# A nanobody against an Aeropyrum C2H2-type domain

The surface covered by this nanobody, on a C2H2-type domain-containing protein from Aeropyrum, comprised an arginine-rich helix, a largely nonpolar loop and a short stretch of another helix. All structures and binding effects described here were computed, and none was measured.

Target sequence: MAGSSIAARVARMAAFGEGLEEGDLSPHLAYAAAQVADLLKWETGVCPFCGRRLQSRRGYYIHLVRVHSGDIARLVDRVAERGASRRGL

Starting nanobody: EVQLVESGGGLVQAGGSLRLSCAASGRIDDFSVIGWFRQAPGKERTFVARIRWGSGSTYYADSVKGRFTISRDNAKNTVYLQMNSLKPEDTAIYYCAAGDVGLSERSFEYWGQGTQVTVSS

Backbone model:
């Protein structure tokens, strides 16, 4: 199992404001992942996917990775598709 | 690629009830989220409630929890907001919005035109 999945990278950026690790991501996918991280960024302590209130940035990170990895991956794909459609691809 | 049309707004006395409808057309799938925001005069637009289309999972702002109910009718591609125990503070333009995630305005890509709700004291 990869420990640095795109979902884990997005969750880390969202929870802690750390830069996205882009090494093996295409530029298009990296851009979409960064956009998703911004949508999910820690602000109020409430998970935007399910409404659960988390008490810390670390708790939020763990919650995103363990509960919403599939949702994050799907959201990245959808954001990437929208970017392609807007460019006429 | 999603169009949203709100209806059901109007004038109602405090303590009364009103039901808003949001008719959706275009691409809505199980991952889609449809929700309601409201904007009172001179205020920022704020989150009210949302429902995930596939699961029916709901989430409410604290200010409306227990008074408002969001629901959906898949056959009609329509989302409803049942608003009970209305207060003058609920007076606002109510907007239907669609997106993939979220509770904040920026996570919703598609927006309806809004419908006015006025609650008199």
């Amino acid at each position: 199992m990869a420990g640095s999945s795109i979902a884990a990278r997005v969750a880390r950026m969202a929870a802690f404001g750390e830069g996205l690790e882009e090494g093996d991501l295409s530029p298009h996918l990296a851009y979409a992942a960064a956009q998703v991280a911004d949508l999910l960024k820690w602000e109020t302590g409430v998970c935007p996917f399910c409404g659960r209130r988390l008490q810390s940035r670390r708790g939020y990170y763990i919650h995103l990775v363990r509960v919403h990895s599939g949702d994050i991956a799907r959201l990245v794909d959808r954001v990437a598709e929208r970017g392609a459609s807007r460019r006429g691809l | 690629e999603v169009q949203l049309v709100e209806s059901g707004g109007g004038l109602v006395q405090a303590g009364g009830s009103l039901r808003l409808s949001c008719a959706a057309s275009g691409r809505i799938d199980d991952f889609s989220v449809i929700g309601w925001f409201r904007q009172a005069p001179g205020k920022e637009r704020t989150f009210v409630a949302r429902i995930r289309w596939g699961s029916g999972s709901t989430y409410y702002a604290d200010s409306v929890k227990g008074r408002f109910t969001i629901s959906r009718d898949n056959a009609k591609n329509t989302v409803y907001l049942q608003m009970n125990s209305l207060k003058p503070e609920d007076t606002a333009i109510y907007y239907c919005a669609a997106g993939d995630v979220g509770l904040s305005e920026r996570s919703f890509e598609y927006w309806g035109q809004g419908t006015q709700v006025t609650v008199s004291s």

Residues are numbered sequentially along each chain, without an antibody numbering scheme. Every mutation was made in the binder, and each variant was built on and compared with the baseline, the best design up to that point.

## CDR3 between helix and loop

The first variant was D100->N/E109->P/Y110->D. D100 had rested on target L75 and R78 and formed salt bridges with R78 and R82, E109 had paired with R82 and R86, and Y110 had no steady contact. With these mutations in place, predicted binding rose sharply, and all three were carried forward. N100 only grazed L75 and R78, P109 lay against R82, and D110 took over the salt bridge to it. Proline may have stiffened CDR3, but no single mutation could be credited.

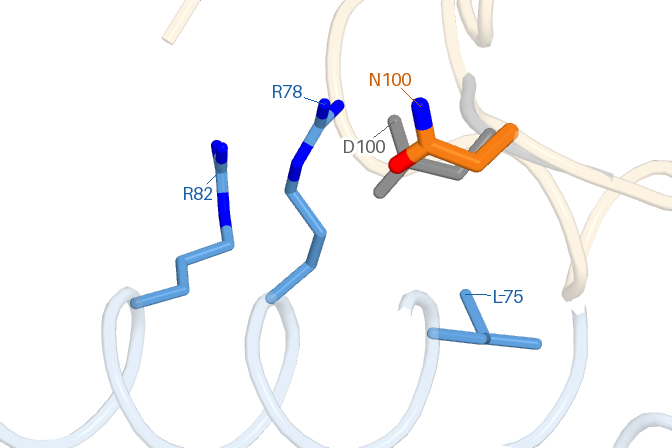
D100->N beside target L75, R78 and R82, with the old side chain gray, the new one orange and target residues blue. Here and below, any dashes link polar atoms that lie close in one sampled model; a bond that most other predictions lack is treated as absent in the text.

L103->F enlarged a side chain that touched only target V46. Incorporating it was predicted to boost affinity, and this variant became the baseline. The ring covered V46, C47 and P48, while binder R50 gained a hydrogen bond to the P48 backbone. A broad, flat side chain probably suited this nonpolar loop better.

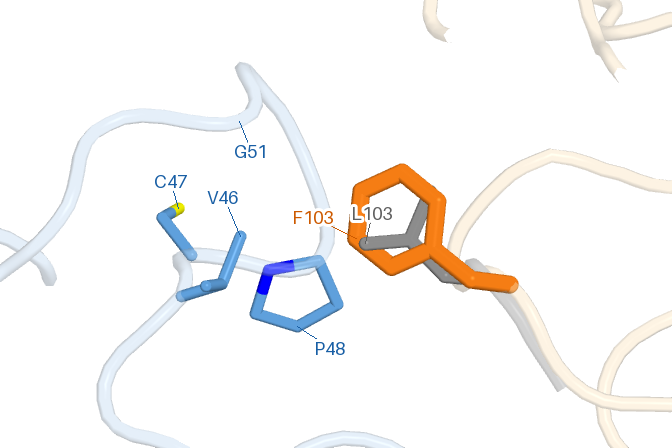
L103->F beside target V46, C47, P48 and G51.

## CDR1, the basic helix and outlying contacts

D29->I/V101->D/R106->N altered an aspartate paired with target R74 and R78, a valine lying against P48, F49 and L75, and an arginine paired with D38. The variant was classed as strongly affinity-reducing in the prediction. No reliable binding arrangement emerged. Removing charged partners and placing a carboxylate among nonpolar residues were both plausible causes.

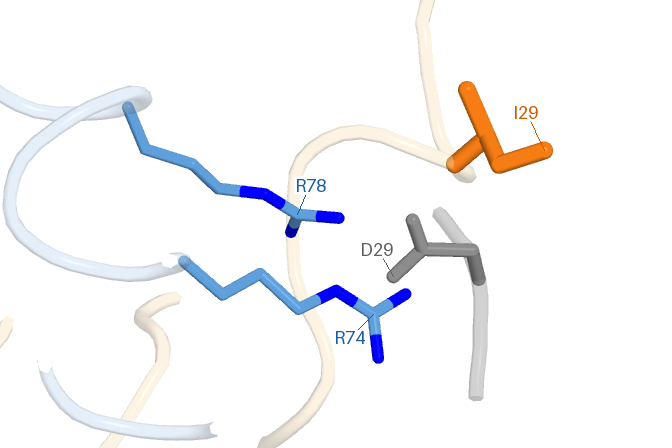
D29->I near target R74 and R78, laid onto the earlier design's pose.

D29->S/F31->W/R106->D changed the same two charged residues, along with a ring that contacted target F49, D71, R74 and L75. With these introduced, computed affinity fell steeply. The binder could not be placed with confidence. An aspartate facing target D38 might have been repelled, though the effects were inseparable.

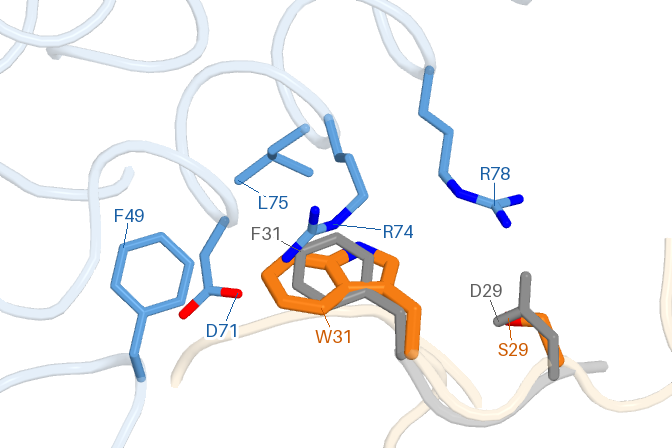
F31->W and D29->S near target F49, D71, R74, L75 and R78.

In R27->A/D30->K/Y59->W, the original residues had paired with target E81, paired with R74, and leaned on V46 and G51, respectively. There was reason to expect much weaker binding. The model gave no dependable complex. Lysine beside R74 was one suspect, since it replaced attraction with like charge.

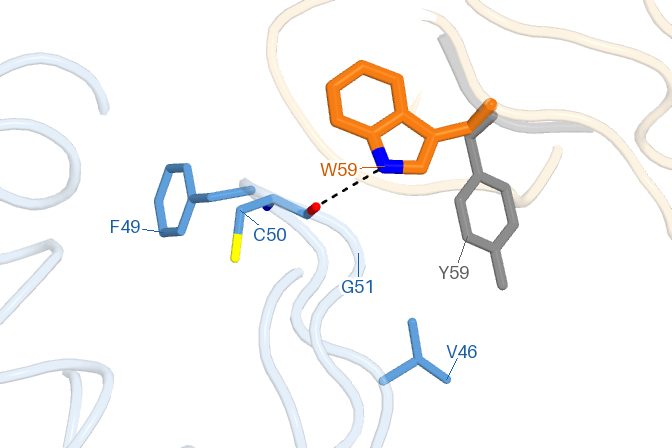
Y59->W near target V46, F49, C50 and G51.

F31->T, on its own, removed the ring that spanned target F49, D71, R74 and L75. With threonine in place, predicted binding dropped sharply. T31 reached only R74, and binder D29 and D30 both lost their salt bridges to that arginine. The phenyl ring apparently filled the space between loop and helix while helping to position its acidic neighbours.

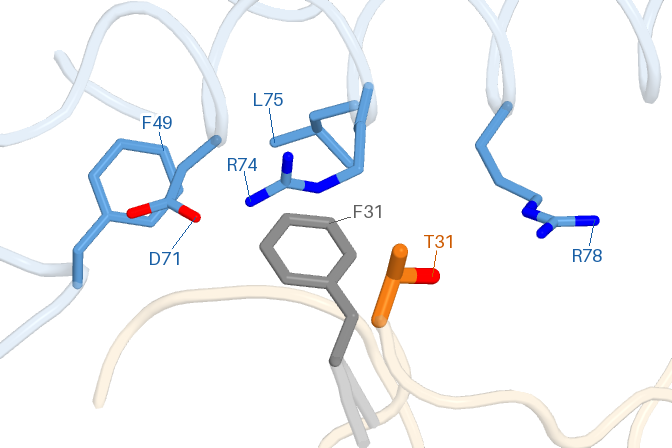
F31->T beside target F49, D71, R74, L75 and R78.

D30->I exchanged a carboxylate paired with target R74 for a branched hydrocarbon. Incorporating it was predicted to reduce affinity greatly. No trustworthy pose remained to inspect, but the result suggested that this position needed to complement the arginine's charge.

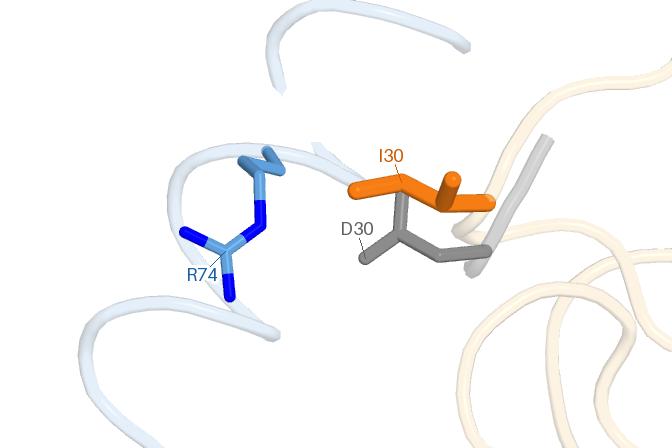
D30->I near target R74.

S32->D added an acid where serine had merely brushed target R78. The prediction classed it as strongly affinity-reducing. D32 did form salt bridges with R74 and R78, and binder N100 gained a hydrogen bond to R78. However, D29 lost both arginines and binder R27 lost target E81. The new carboxylate seemed to compete for partners that were already engaged.

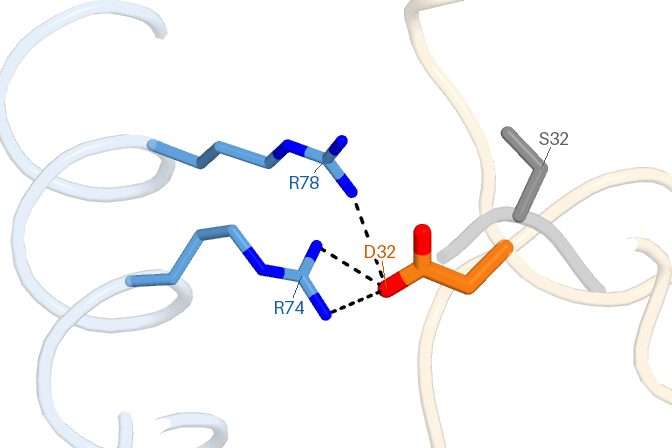
S32->D beside target R74 and R78.

R27->G removed the side chain that paired with target E81. With glycine introduced, modelled affinity held about steady, and the baseline was kept. G27 made no lasting contact. The salt bridge was probably worth little, as is common for ion pairs exposed to water.

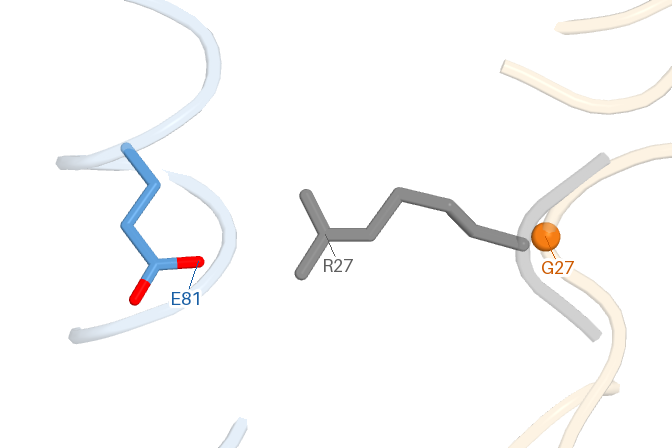
R27->G near target E81.

## The nonpolar loop and the charges around it

F103->I replaced the ring covering target V46, C47 and P48. There was reason to expect this to make binding much weaker. I103 had no steady contact, binder Y59 left V46 and G51, and binder R50 lost its bond to P48, although R106 gained contact with target L39. Since leucine had also fared worse than phenylalanine, the site appeared to reward aromatic shape beyond simple hydrophobicity.

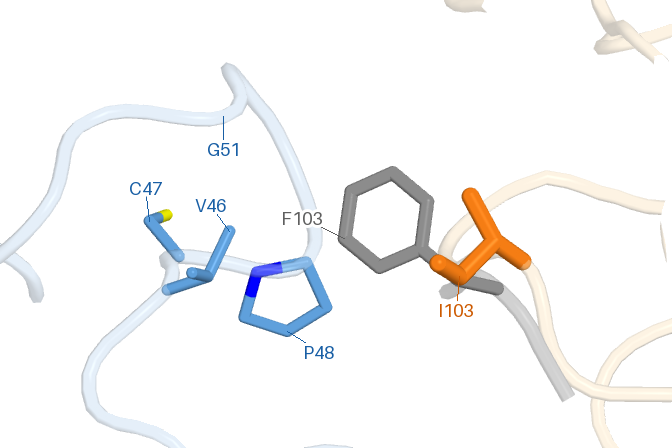
F103->I beside target V46, C47, P48 and G51.

D29->N neutralized the partner of target R74 and R78 while nearly preserving its shape. With this mutation in place, predicted binding fell. The amide made only glancing contact with R74, which suggested that the charge itself mattered.

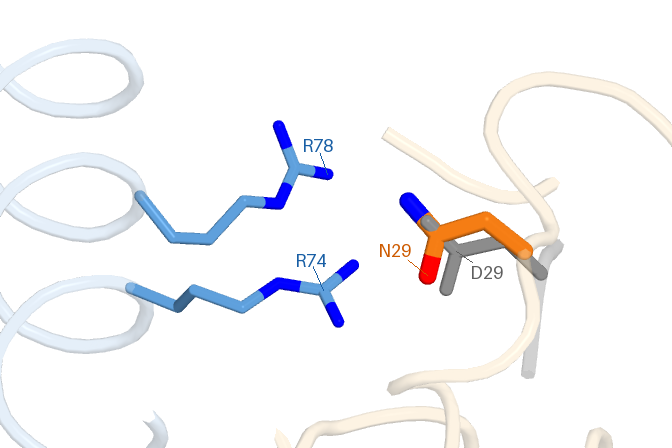
D29->N beside target R74 and R78.

R50->I changed a CDR2 arginine that donated hydrogen bonds to the backbone of target P48 and F49. Incorporating it was expected to reduce affinity. Isoleucine made no stable contact. Binder R27 settled against target R78, but D29 lost R74, Y59 lost V46 and N100 lost L75. Even a nonpolar loop exposes backbone carbonyls, and bonding to them probably helped seat the binder.

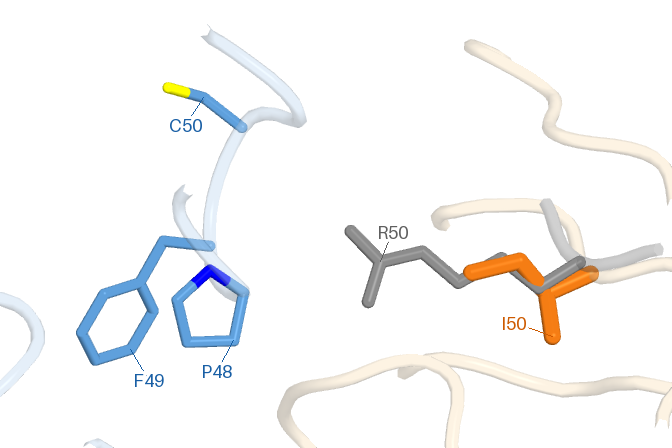
R50->I near target P48, F49 and C50.

V101->F enlarged the residue nestled against target P48, F49 and L75. This variant was classed, by computation, as strongly affinity-reducing. The ring kept those contacts and added L39 and L40. Binder R106 also reached L39, while N100 lost L75. The contacts did not explain so large a decline, though the ring may have been too bulky for the site.

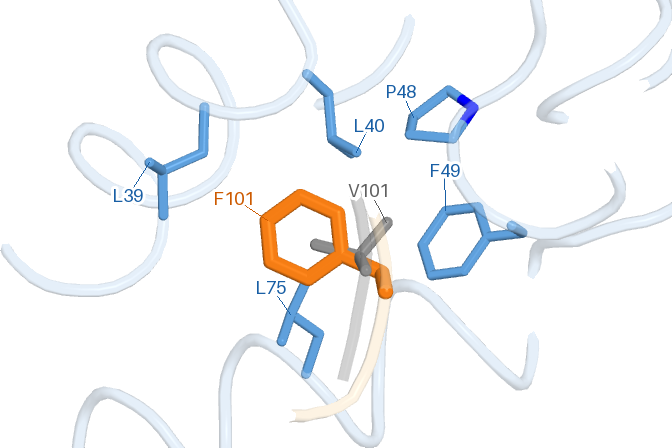
V101->F among target L39, L40, P48, F49 and L75.

R106->Y replaced the arginine paired with target D38. With tyrosine introduced, predicted affinity fell markedly. Y106 only skimmed L39, apparently too little to compensate for the lost salt bridge.

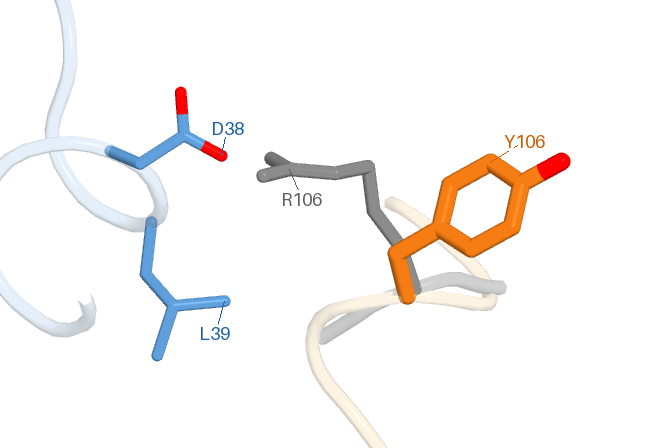
R106->Y beside target D38 and L39.

## Contacts across the three CDRs

D29->L put a nonpolar side chain in place of the acid bridging target R74 and R78. There was reason to expect far weaker binding. No credible bound arrangement was found. Leucine fared worse than asparagine had, perhaps because it offered the arginines neither charge nor hydrogen bonds.

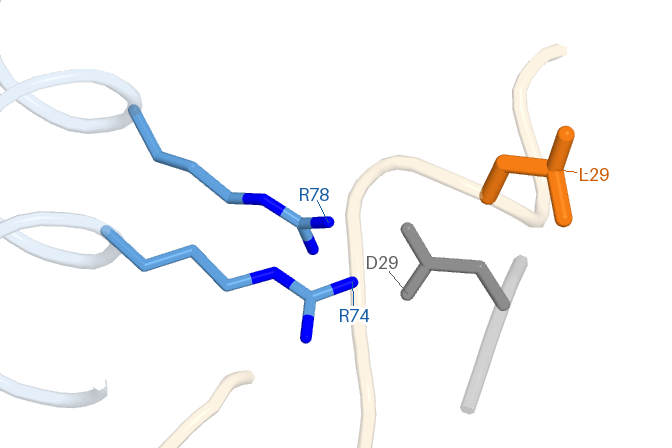
D29->L near target R74 and R78, laid onto the earlier design's pose.

G102->I/R106->W/S107->I altered a glycine whose backbone hydrogen-bonded to that of target P48, the arginine paired with D38, and a serine in faint contact with L39. With all three in place, computed binding dropped steeply. The binder's position was left uncertain. Losing R106 might have sufficed, and bulk at 102 could also have obstructed the close backbone approach.

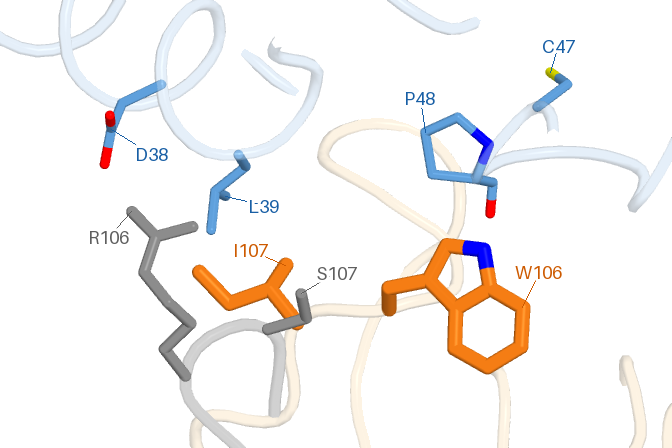
S107->I and R106->W near target D38, L39, C47 and P48, laid onto the earlier design's pose.

S32->E/G102->M/P109->W changed the serine grazing target R78, the glycine bonded to P48 and the proline resting on R82. Incorporating these was predicted to reduce affinity severely. Again no reliable complex formed in the model. An extra acid at 32 and a reshaped CDR3 were both possible causes.

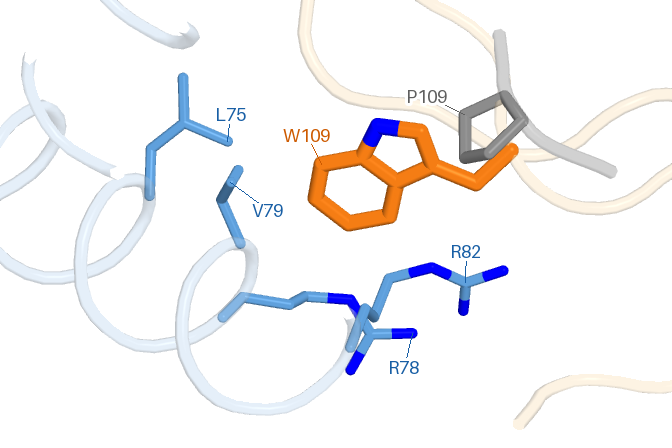
P109->W near target L75, R78, V79 and R82.

R27->N/R52->V/R106->H replaced arginines that engaged target E81, the F49 backbone and D38, respectively. The predicted classification was strongly affinity-reducing. The pose could not be established. Because R27 had been dispensable on its own, suspicion fell on the other two mutations, especially as mostly neutral histidine is a poor substitute for arginine in a salt bridge.

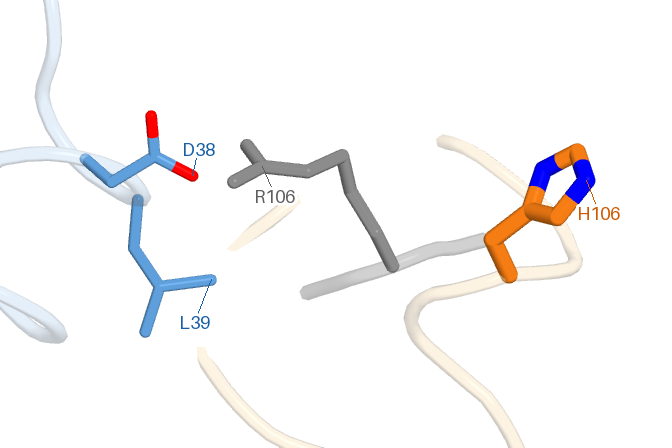
R106->H near target D38 and L39.

F31->H placed a smaller, polar ring where phenylalanine touched target F49, D71, R74 and L75. With histidine introduced, modelled affinity fell sharply. H31 lay against R74 and hydrogen-bonded to it but lost the other contacts, and binder D29 and D30 no longer paired with R74. As with threonine, a polar side chain seemed unable to replace the nonpolar link between loop and helix.

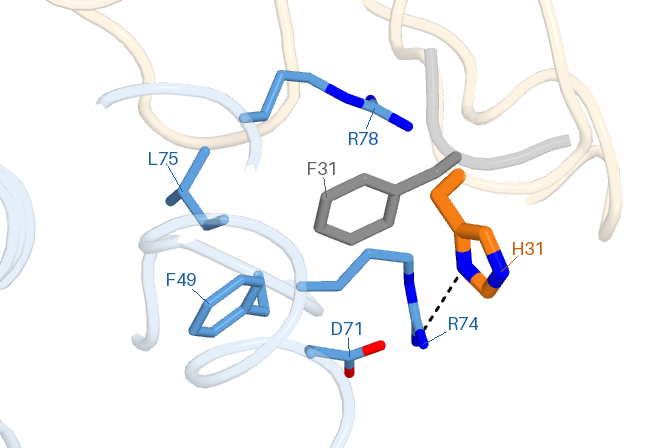
F31->H beside target F49, D71, R74, L75 and R78.

## What the surface asks of a binder

The best design overall carried D100->N/L103->F/E109->P/Y110->D. It had a confidently modelled interface and was predicted to bind far better than the starting nanobody.

Final nanobody: EVQLVESGGGLVQAGGSLRLSCAASGRIDDFSVIGWFRQAPGKERTFVARIRWGSGSTYYADSVKGRFTISRDNAKNTVYLQMNSLKPEDTAIYYCAAGNVGFSERSFPDWGQGTQVTVSS

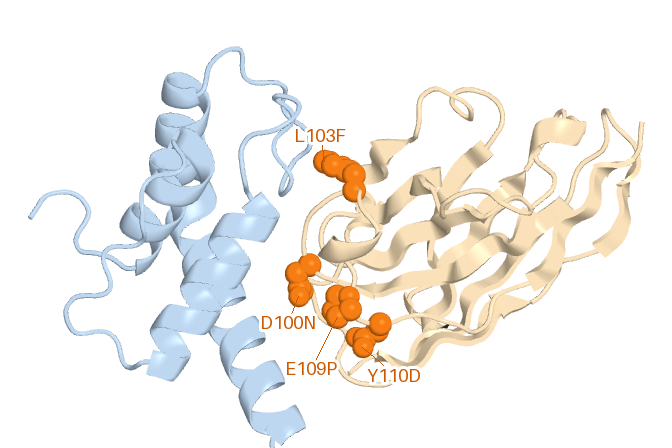
The whole final complex, with the target pale blue, the binder pale orange and the side chains that differ from the start as orange spheres.

The predictions favored a nonpolar core flanked by matched charges. The core called for phenylalanine at binder position 31, between target F49 and L75, phenylalanine at 103, over V46 to P48, and a compact valine at 101. Around it, they favored aspartates at 29 and 30 facing target R74 and R78, arginine at 106 facing D38, and arginine at 50 bonding to the loop backbone. N100, P109 and D110 were supported only as a set. Binder R52, Y59 and G102 also contacted the loop but were never changed alone, while R27 appeared optional.

The changes disfavored were smaller polar residues at 31, aliphatic ones at 103, a bulky ring at 101, loss of charge at 29, 30, 50 or 106, and a competing acid at 32.